# Mutating a nanobody against a Microbacterium Ig-like domain

The target is an Ig-like domain-containing protein from Microbacterium.

Target sequence: MLRALDPAESPASDAYRVPWHVDRDDPAHPLIVNESPDALTYVRIHVADGDHAPDRESWGRMGPGESRELCLCGCDLDDTTVTITWFRADGELEWAWAFVL

Starting nanobody, with both chains numbered sequentially: QVQLQESGGGLVQAGGSLRLSCAASGSTSNIFLMGWYRQAPGKEREFVAGITLFGRTDYADSVKGRFTISRDNAKNTVYLQMNSLKPEDTAVYYCAVVLLEIDGLYAVSAGNPDYWGQGTQVTVSS

All structures and binding outcomes here are computed predictions, not assay measurements.

## 1. Phe54Gln, Tyr106Asp, Val108Arg

With the nanobody mutations Phe54Gln, Tyr106Asp and Val108Arg, the model finds binding much less likely and cannot place the nanobody reliably. In the starting design, Phe54 of CDR2 lies against target Arg44, Ile45, His46, Arg56 and Thr85, while Tyr106 and Val108 of CDR3 pair their backbones with target Ala96 and Glu94. Making all three more polar probably sacrifices packing. The starting design remains the current lead.

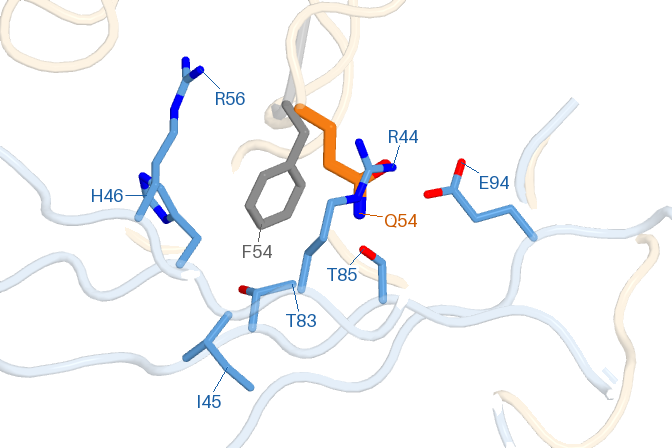
Phe54Gln on the earlier pose near target Arg44, His46 and Thr85, with the old side chain gray, the new one orange and target residues blue. Dashes in these pictures mark polar contacts in a single prediction; the text follows the consensus of the predictions, so the two can differ.

## 2. Phe54Leu, Asp103Thr

Phe54Leu with Asp103Thr is much less likely to bind, by the model. No dependable pose emerges. Leucine keeps position 54 hydrophobic, while threonine puts a β-branched side chain where nanobody Asp103 pairs with the backbone of target Ala98, which might disturb that pairing.

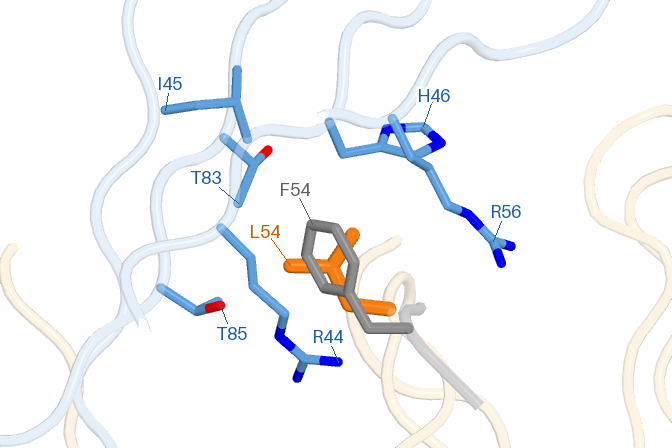
Phe54Leu beside target Arg44, His46, Arg56 and Thr85.

## 3. Phe32Thr, Leu105Met, Ser109Val

Phe32Thr, Leu105Met and Ser109Val lower the predicted likelihood of binding. The pose moves, and the small threonine in CDR1 loses the phenylalanine's contact with target Thr85. Met105 exchanges broad packing for a backbone bond to target Val18, and Val109 leaves target Leu2 for Leu93 and Trp95. A new salt bridge from nanobody Asp103 to target Arg24 apparently does not compensate.

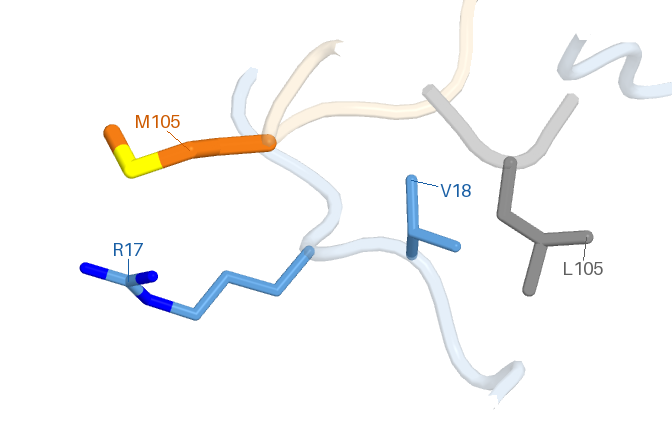
Leu105Met near target Arg17 and Val18, with the old binder laid onto the new pose.

## 4. Leu53Tyr, Ile102Met, Asp103Glu

The model rates Leu53Tyr, Ile102Met and Asp103Glu together as far less likely to bind, and their placement is uncertain. In the current lead, Leu53 rests on target His46 and Thr83, and Ile102 on target Ala98 and Val100. Bulkier or longer replacements may fit these surfaces poorly.

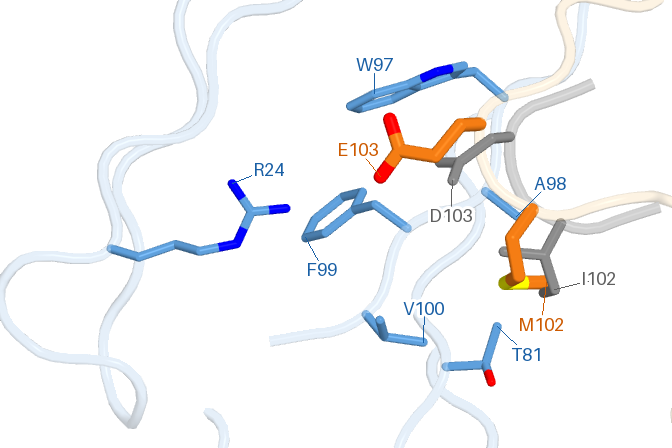
Ile102Met and Asp103Glu near target Arg24, Ala98, Phe99 and Val100.

## 5. Leu100Arg, Ala107Ser, Gly111Ile

After Leu100Arg, Ala107Ser and Gly111Ile, predicted binding becomes much less likely, with no trustworthy pose. Nanobody Leu100 covers target Ala96 and Ala98, a nonpolar patch that plausibly resists a charge. Ala107 contacts target Leu93 and Trp95, and Gly111 only grazes the target's N-terminus, where isoleucine could restrict the loop.

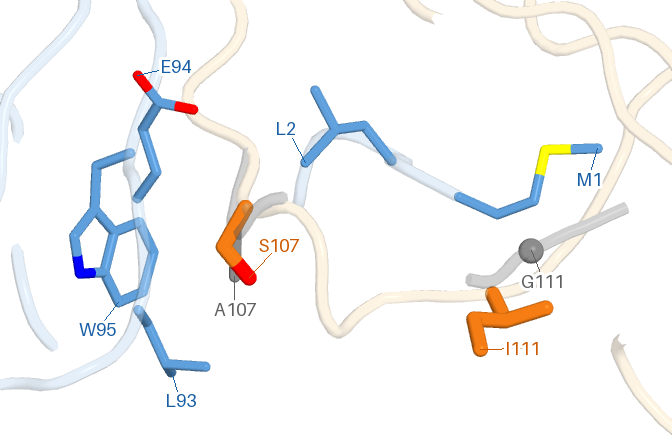
Ala107Ser and Gly111Ile near target Met1, Leu2, Leu93 and Trp95.

## 6. Ile102Phe, Asp103Ser

Ile102Phe and Asp103Ser leave the nanobody much less likely to bind, according to the model, which settles on no clear pose. Both original residues meet target Ala98, one by packing and the other by backbone bonding. An aromatic ring or the missing carboxylate may unsettle this stretch of CDR3.

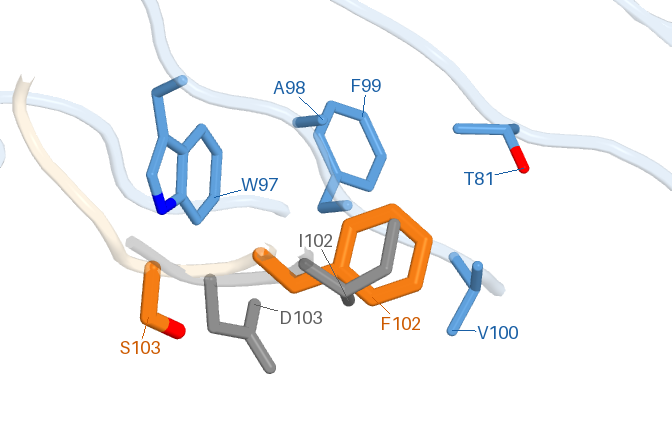
Ile102Phe and Asp103Ser on the earlier pose, near target Trp97, Ala98 and Val100.

## 7. Ile102Met, Ala107Val

Combining Ile102Met with Ala107Val makes binding less likely in the model. Met102 retains target Ala98 and Val100 and adds Thr81, while Val107 keeps target Trp95 but loses Leu93. These modest changes do not clearly explain the decline, and the starting design is still the current lead.

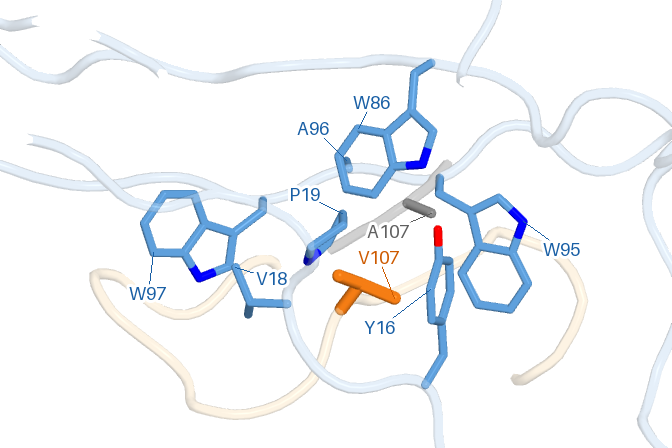
Ala107Val near target Tyr16, Trp86 and Trp95, with the old binder laid onto the new pose.

## 8. Phe54Leu, Leu99Ala

Phe54Leu with Leu99Ala is more likely to bind, by the model, and becomes the current lead. Leu54 keeps the ring's packing partners except target Ile45 and gains a backbone hydrogen bond to target Arg44. Nanobody Phe32 now also reaches target Thr83. Position 99 has no lasting target contact either way, so any effect there is probably indirect. That leucine is tolerated here points toward Asp103Thr in step 2, although Leu99Ala also distinguishes the two designs.

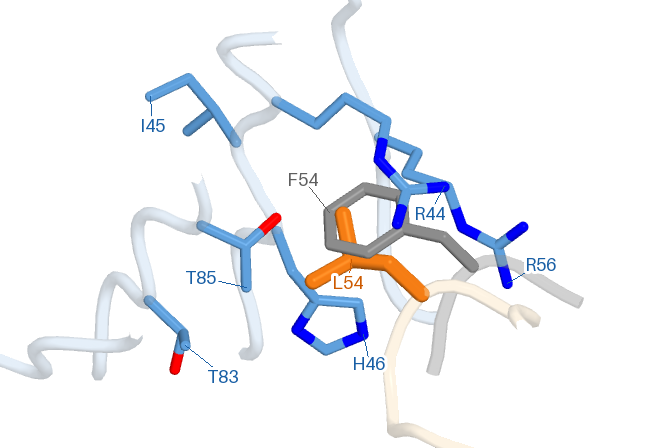
Phe54Leu among target Arg44, Ile45, His46, Arg56 and Thr85.

## 9. Leu54Ile, Ala107Leu

Under Leu54Ile and Ala107Leu, the modelled chance of binding falls steeply. Ile54 keeps target His46 and Thr85 and adds Glu94, but loses both target arginines, including the bond to Arg44. Leu107 leaves target Leu93 and meets Tyr16, Val18 and Trp86 alongside Trp95. Side-chain shape, beyond hydrophobicity alone, may therefore matter at 54.

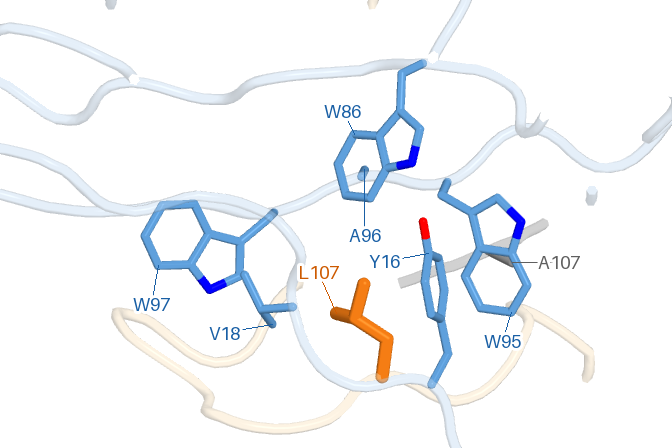
Ala107Leu near target Tyr16, Val18, Trp86 and Trp95, with the old binder laid onto the new pose.

## 10. Leu53Arg, Asp103Gly

Leu53Arg and Asp103Gly give a design predicted to be far less likely to bind. Arg53 abandons the leucine's packing on target His46 and merely brushes target Ala48, Pro54 and Thr83. Gly103 preserves the backbone bonds to target Trp97 and Ala98, so the visible loss is at 53, though glycine could also loosen the loop.

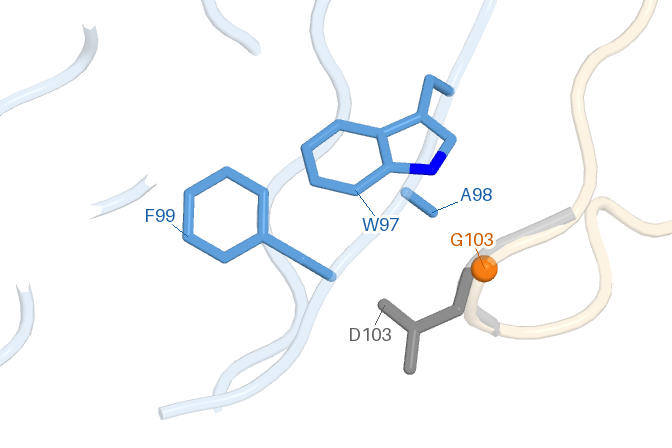
Asp103Gly beside target Trp97, Ala98 and Phe99.

## 11. Phe32Asp, Val98Arg

With Phe32Asp and Val98Arg, the computed likelihood of binding drops sharply. Phe32 spans target Thr83, Thr85 and Ala96, whereas aspartate scarcely reaches Ala96, and Arg98 loses the valine's contact with target Leu2. The nanobody repositions, and its Leu54 no longer bonds to target Arg44. Charges seem poor substitutes for this nonpolar packing.

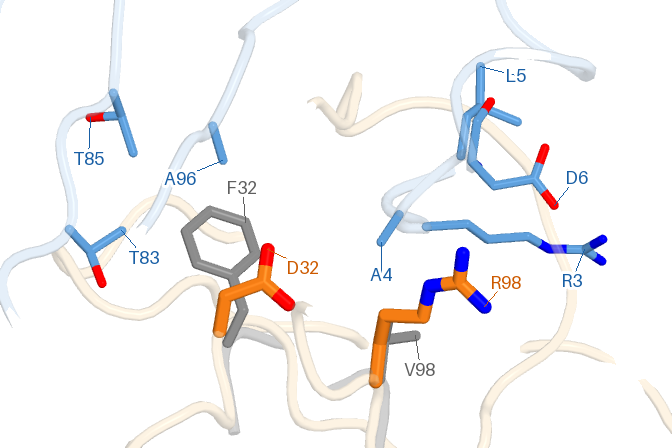
Phe32Asp and Val98Arg near target Arg3, Thr83, Thr85 and Ala96.

## 12. Phe32Trp, Gly55Arg

The pair Phe32Trp and Gly55Arg is much less likely to bind, the model predicts. Despite its size, Trp32 retains only target Ala96. Arg55 brings a positive charge close to target Arg56, and nanobody Leu54 again loses its bond to target Arg44. Poor ring fit and repulsion could both contribute.

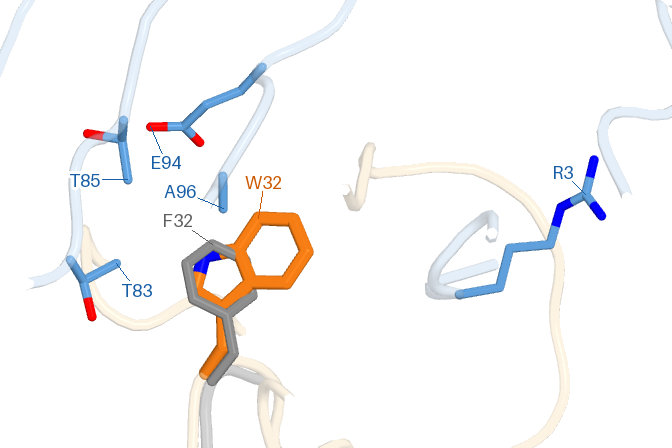
Phe32Trp near target Thr83, Thr85 and Ala96.

## 13. Leu33Thr, Ala107Gln

Leu33Thr and Ala107Gln raise the predicted likelihood of binding, and both pass into the current lead. Position 33 of CDR1 switches from target Leu2 to Met1, and Gln107 keeps the alanine's partners, target Leu93 and Trp95. Nanobody Val108 gains packing on that tryptophan, which may help, but neither mutation can be credited separately.

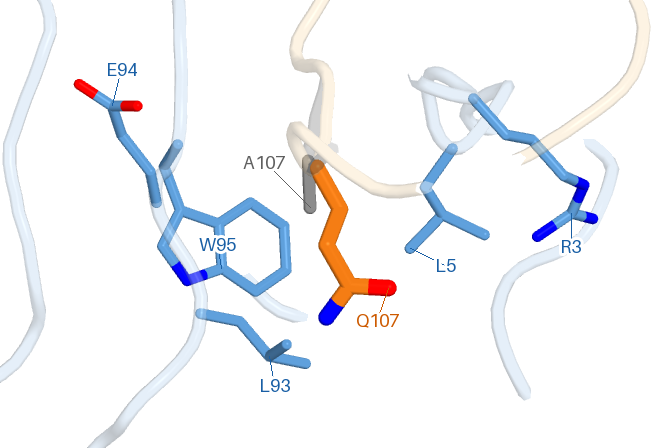
Ala107Gln near target Leu93, Glu94 and Trp95.

## 14. Ile102Met, Ser109Arg

By the model, Ile102Met with Ser109Arg is far less likely to bind. Met102 trades target Val100 for Thr81 and Phe99, and nanobody Asp103 loses its backbone bond to target Trp97. Arg109 adds a backbone bond to target Met1 but sits close to target Arg3, where repulsion may outweigh the gain.

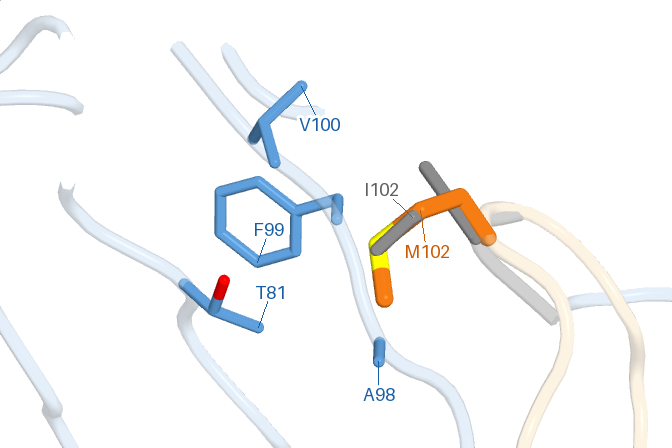
Ile102Met beside target Thr81, Ala98, Phe99 and Val100.

## 15. Leu54Pro, Gly55Ser, Ser109Ala

Introducing Leu54Pro, Gly55Ser and Ser109Ala reduces the modelled chance of binding. The nanobody sits differently, and Pro54 loses target His46, Thr85 and the hydrogen bond to Arg44, perhaps because its ring constrains the backbone. Ser55, like the glycine, makes no stable contact, and Ala109 lacks the serine's backbone bond to target Leu2.

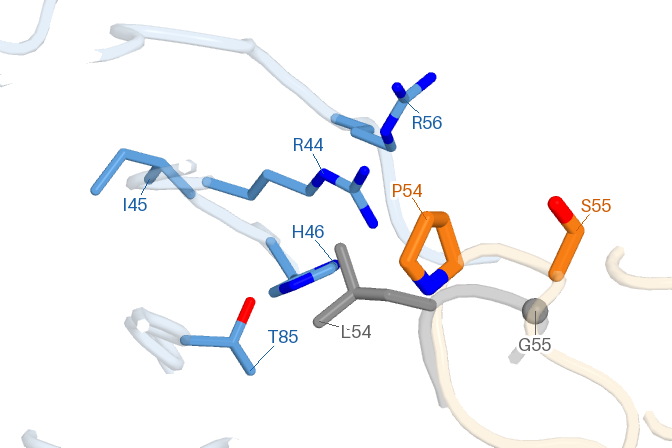
Leu54Pro and Gly55Ser near target Arg44, His46, Arg56 and Thr85.

## 16. Leu105Val, Gln107Ala, Asn112Ser

With Leu105Val, Gln107Ala and Asn112Ser, the model judges binding more likely, making this the current lead. The pose changes. Val105 gives up the leucine's broad packing for a backbone bond to target Val18, while Ala107 takes over target Tyr16 and Trp86, keeps Trp95 and bonds to the Tyr16 backbone. Ser112 only skims target Leu5. Nanobody Phe32 leaves target Thr83 and gains Glu94 and Trp95, and framework Phe47 meets target Leu2.

The two backbone bonds suggest strand-like pairing. Each also appears separately in a less favored design (steps 3 and 9), so the benefit probably lies in the whole arrangement.

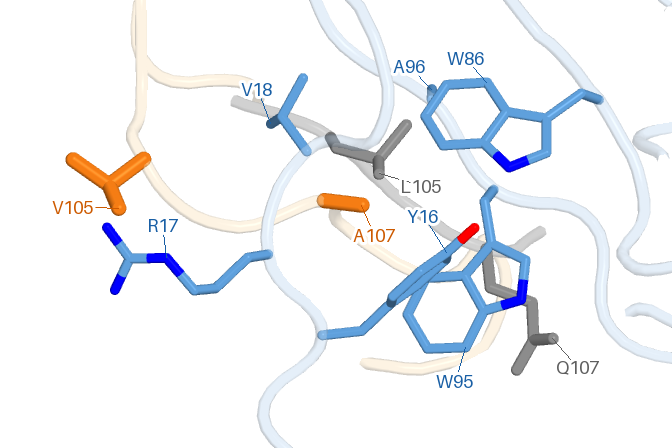
Leu105Val and Gln107Ala near target Tyr16, Val18, Trp86 and Trp95, with the old binder laid onto the new pose.

## 17. Ile102Pro, Tyr106Gly

Ile102Pro and Tyr106Gly make predicted binding much less likely and leave the pose unresolved. In the current lead, Ile102 touches target Val100, and Tyr106 lies along target Ala15, Tyr16 and Arg17. Glycine removes that aromatic surface, and proline may distort the loop.

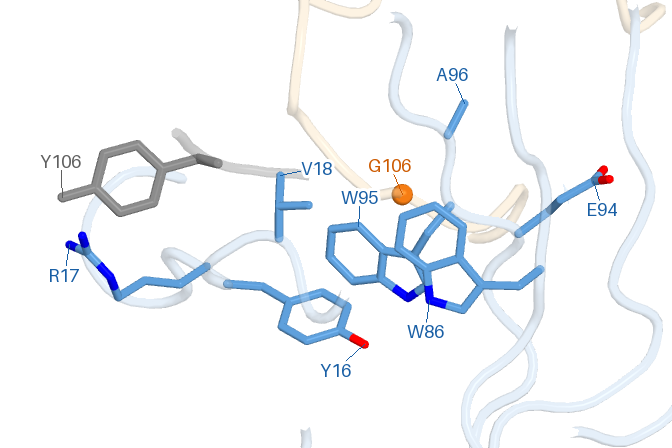
Tyr106Gly on the earlier pose, near target Tyr16, Arg17 and Val18.

## 18. Asp58Phe, Ala110Tyr, Gly111Phe

The mutations Asp58Phe, Ala110Tyr and Gly111Phe yield a nanobody much less likely to bind, by the model. Phe58 contacts target Met1 and Leu2 but forfeits the aspartate's salt bridge to Arg3 and hydrogen bond to the Leu2 backbone. Tyr110 leaves target Glu94, losing a backbone bond, for Leu5 and Pro11, while Phe111 stays peripheral. Added packing apparently cannot replace these polar links.

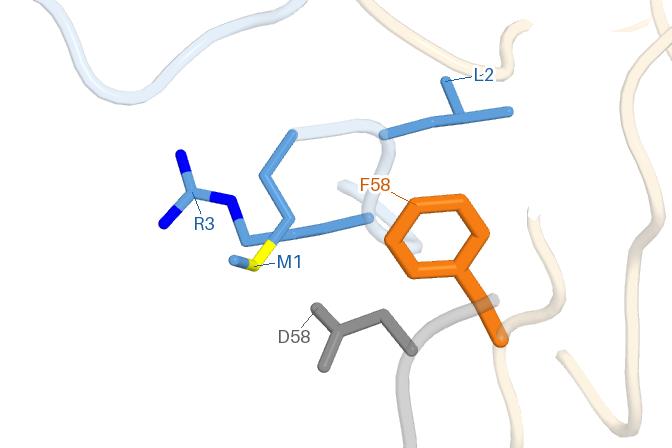
Asp58Phe beside target Met1, Leu2 and Arg3.

## The best design and what the target favors

The best design comes from step 16. It carries Leu33Thr, Phe54Leu, Leu99Ala, Leu105Val and Asn112Ser, with alanine restored at 107. The model places it confidently and finds it far more likely to bind than the starting nanobody.

Final sequence: QVQLQESGGGLVQAGGSLRLSCAASGSTSNIFTMGWYRQAPGKEREFVAGITLLGRTDYADSVKGRFTISRDNAKNTVYLQMNSLKPEDTAVYYCAVVALEIDGVYAVSAGSPDYWGQGTQVTVSS

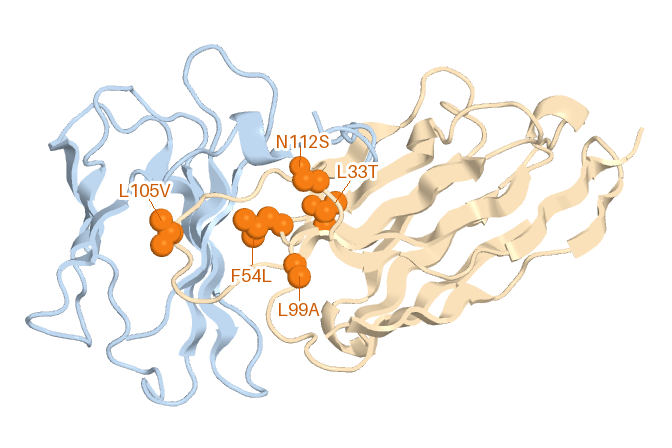
The whole final complex, with the target pale blue, the binder pale orange and side chains that differ from the start as orange spheres.

Because every step changes several residues, preferences at individual positions are inferences. The predictions favor a CDR3 that pairs backbones with the target: nanobody Asp103, Val108 and Ala110 with target Ala98, Ala96 and Glu94, and nanobody Val105 and Ala107 with target Val18 and Tyr16. Compact side chains suit 105, 107 and 110 in this pose, alongside aliphatic residues at 100 and 102 and tyrosine at 106.

Outside CDR3, the predictions favor phenylalanine at 32, over target Thr85 and Glu94 to Ala96, and leucines at 53 and 54, around target His46. Charged partners complete the interface: nanobody Asp58 and Asp61 meet target Arg3, nanobody Asp103 meets target Arg24, and nanobody Arg56 meets target Glu94.

The model disfavors every tested design that replaces Phe32, Leu53, Ile102 or Asp103, and every one that introduces an arginine. Its predictions argue most consistently against charges on nonpolar contacts, new positive side chains beside target Arg3 or Arg56, and bulk gained at the expense of backbone bonds or salt bridges.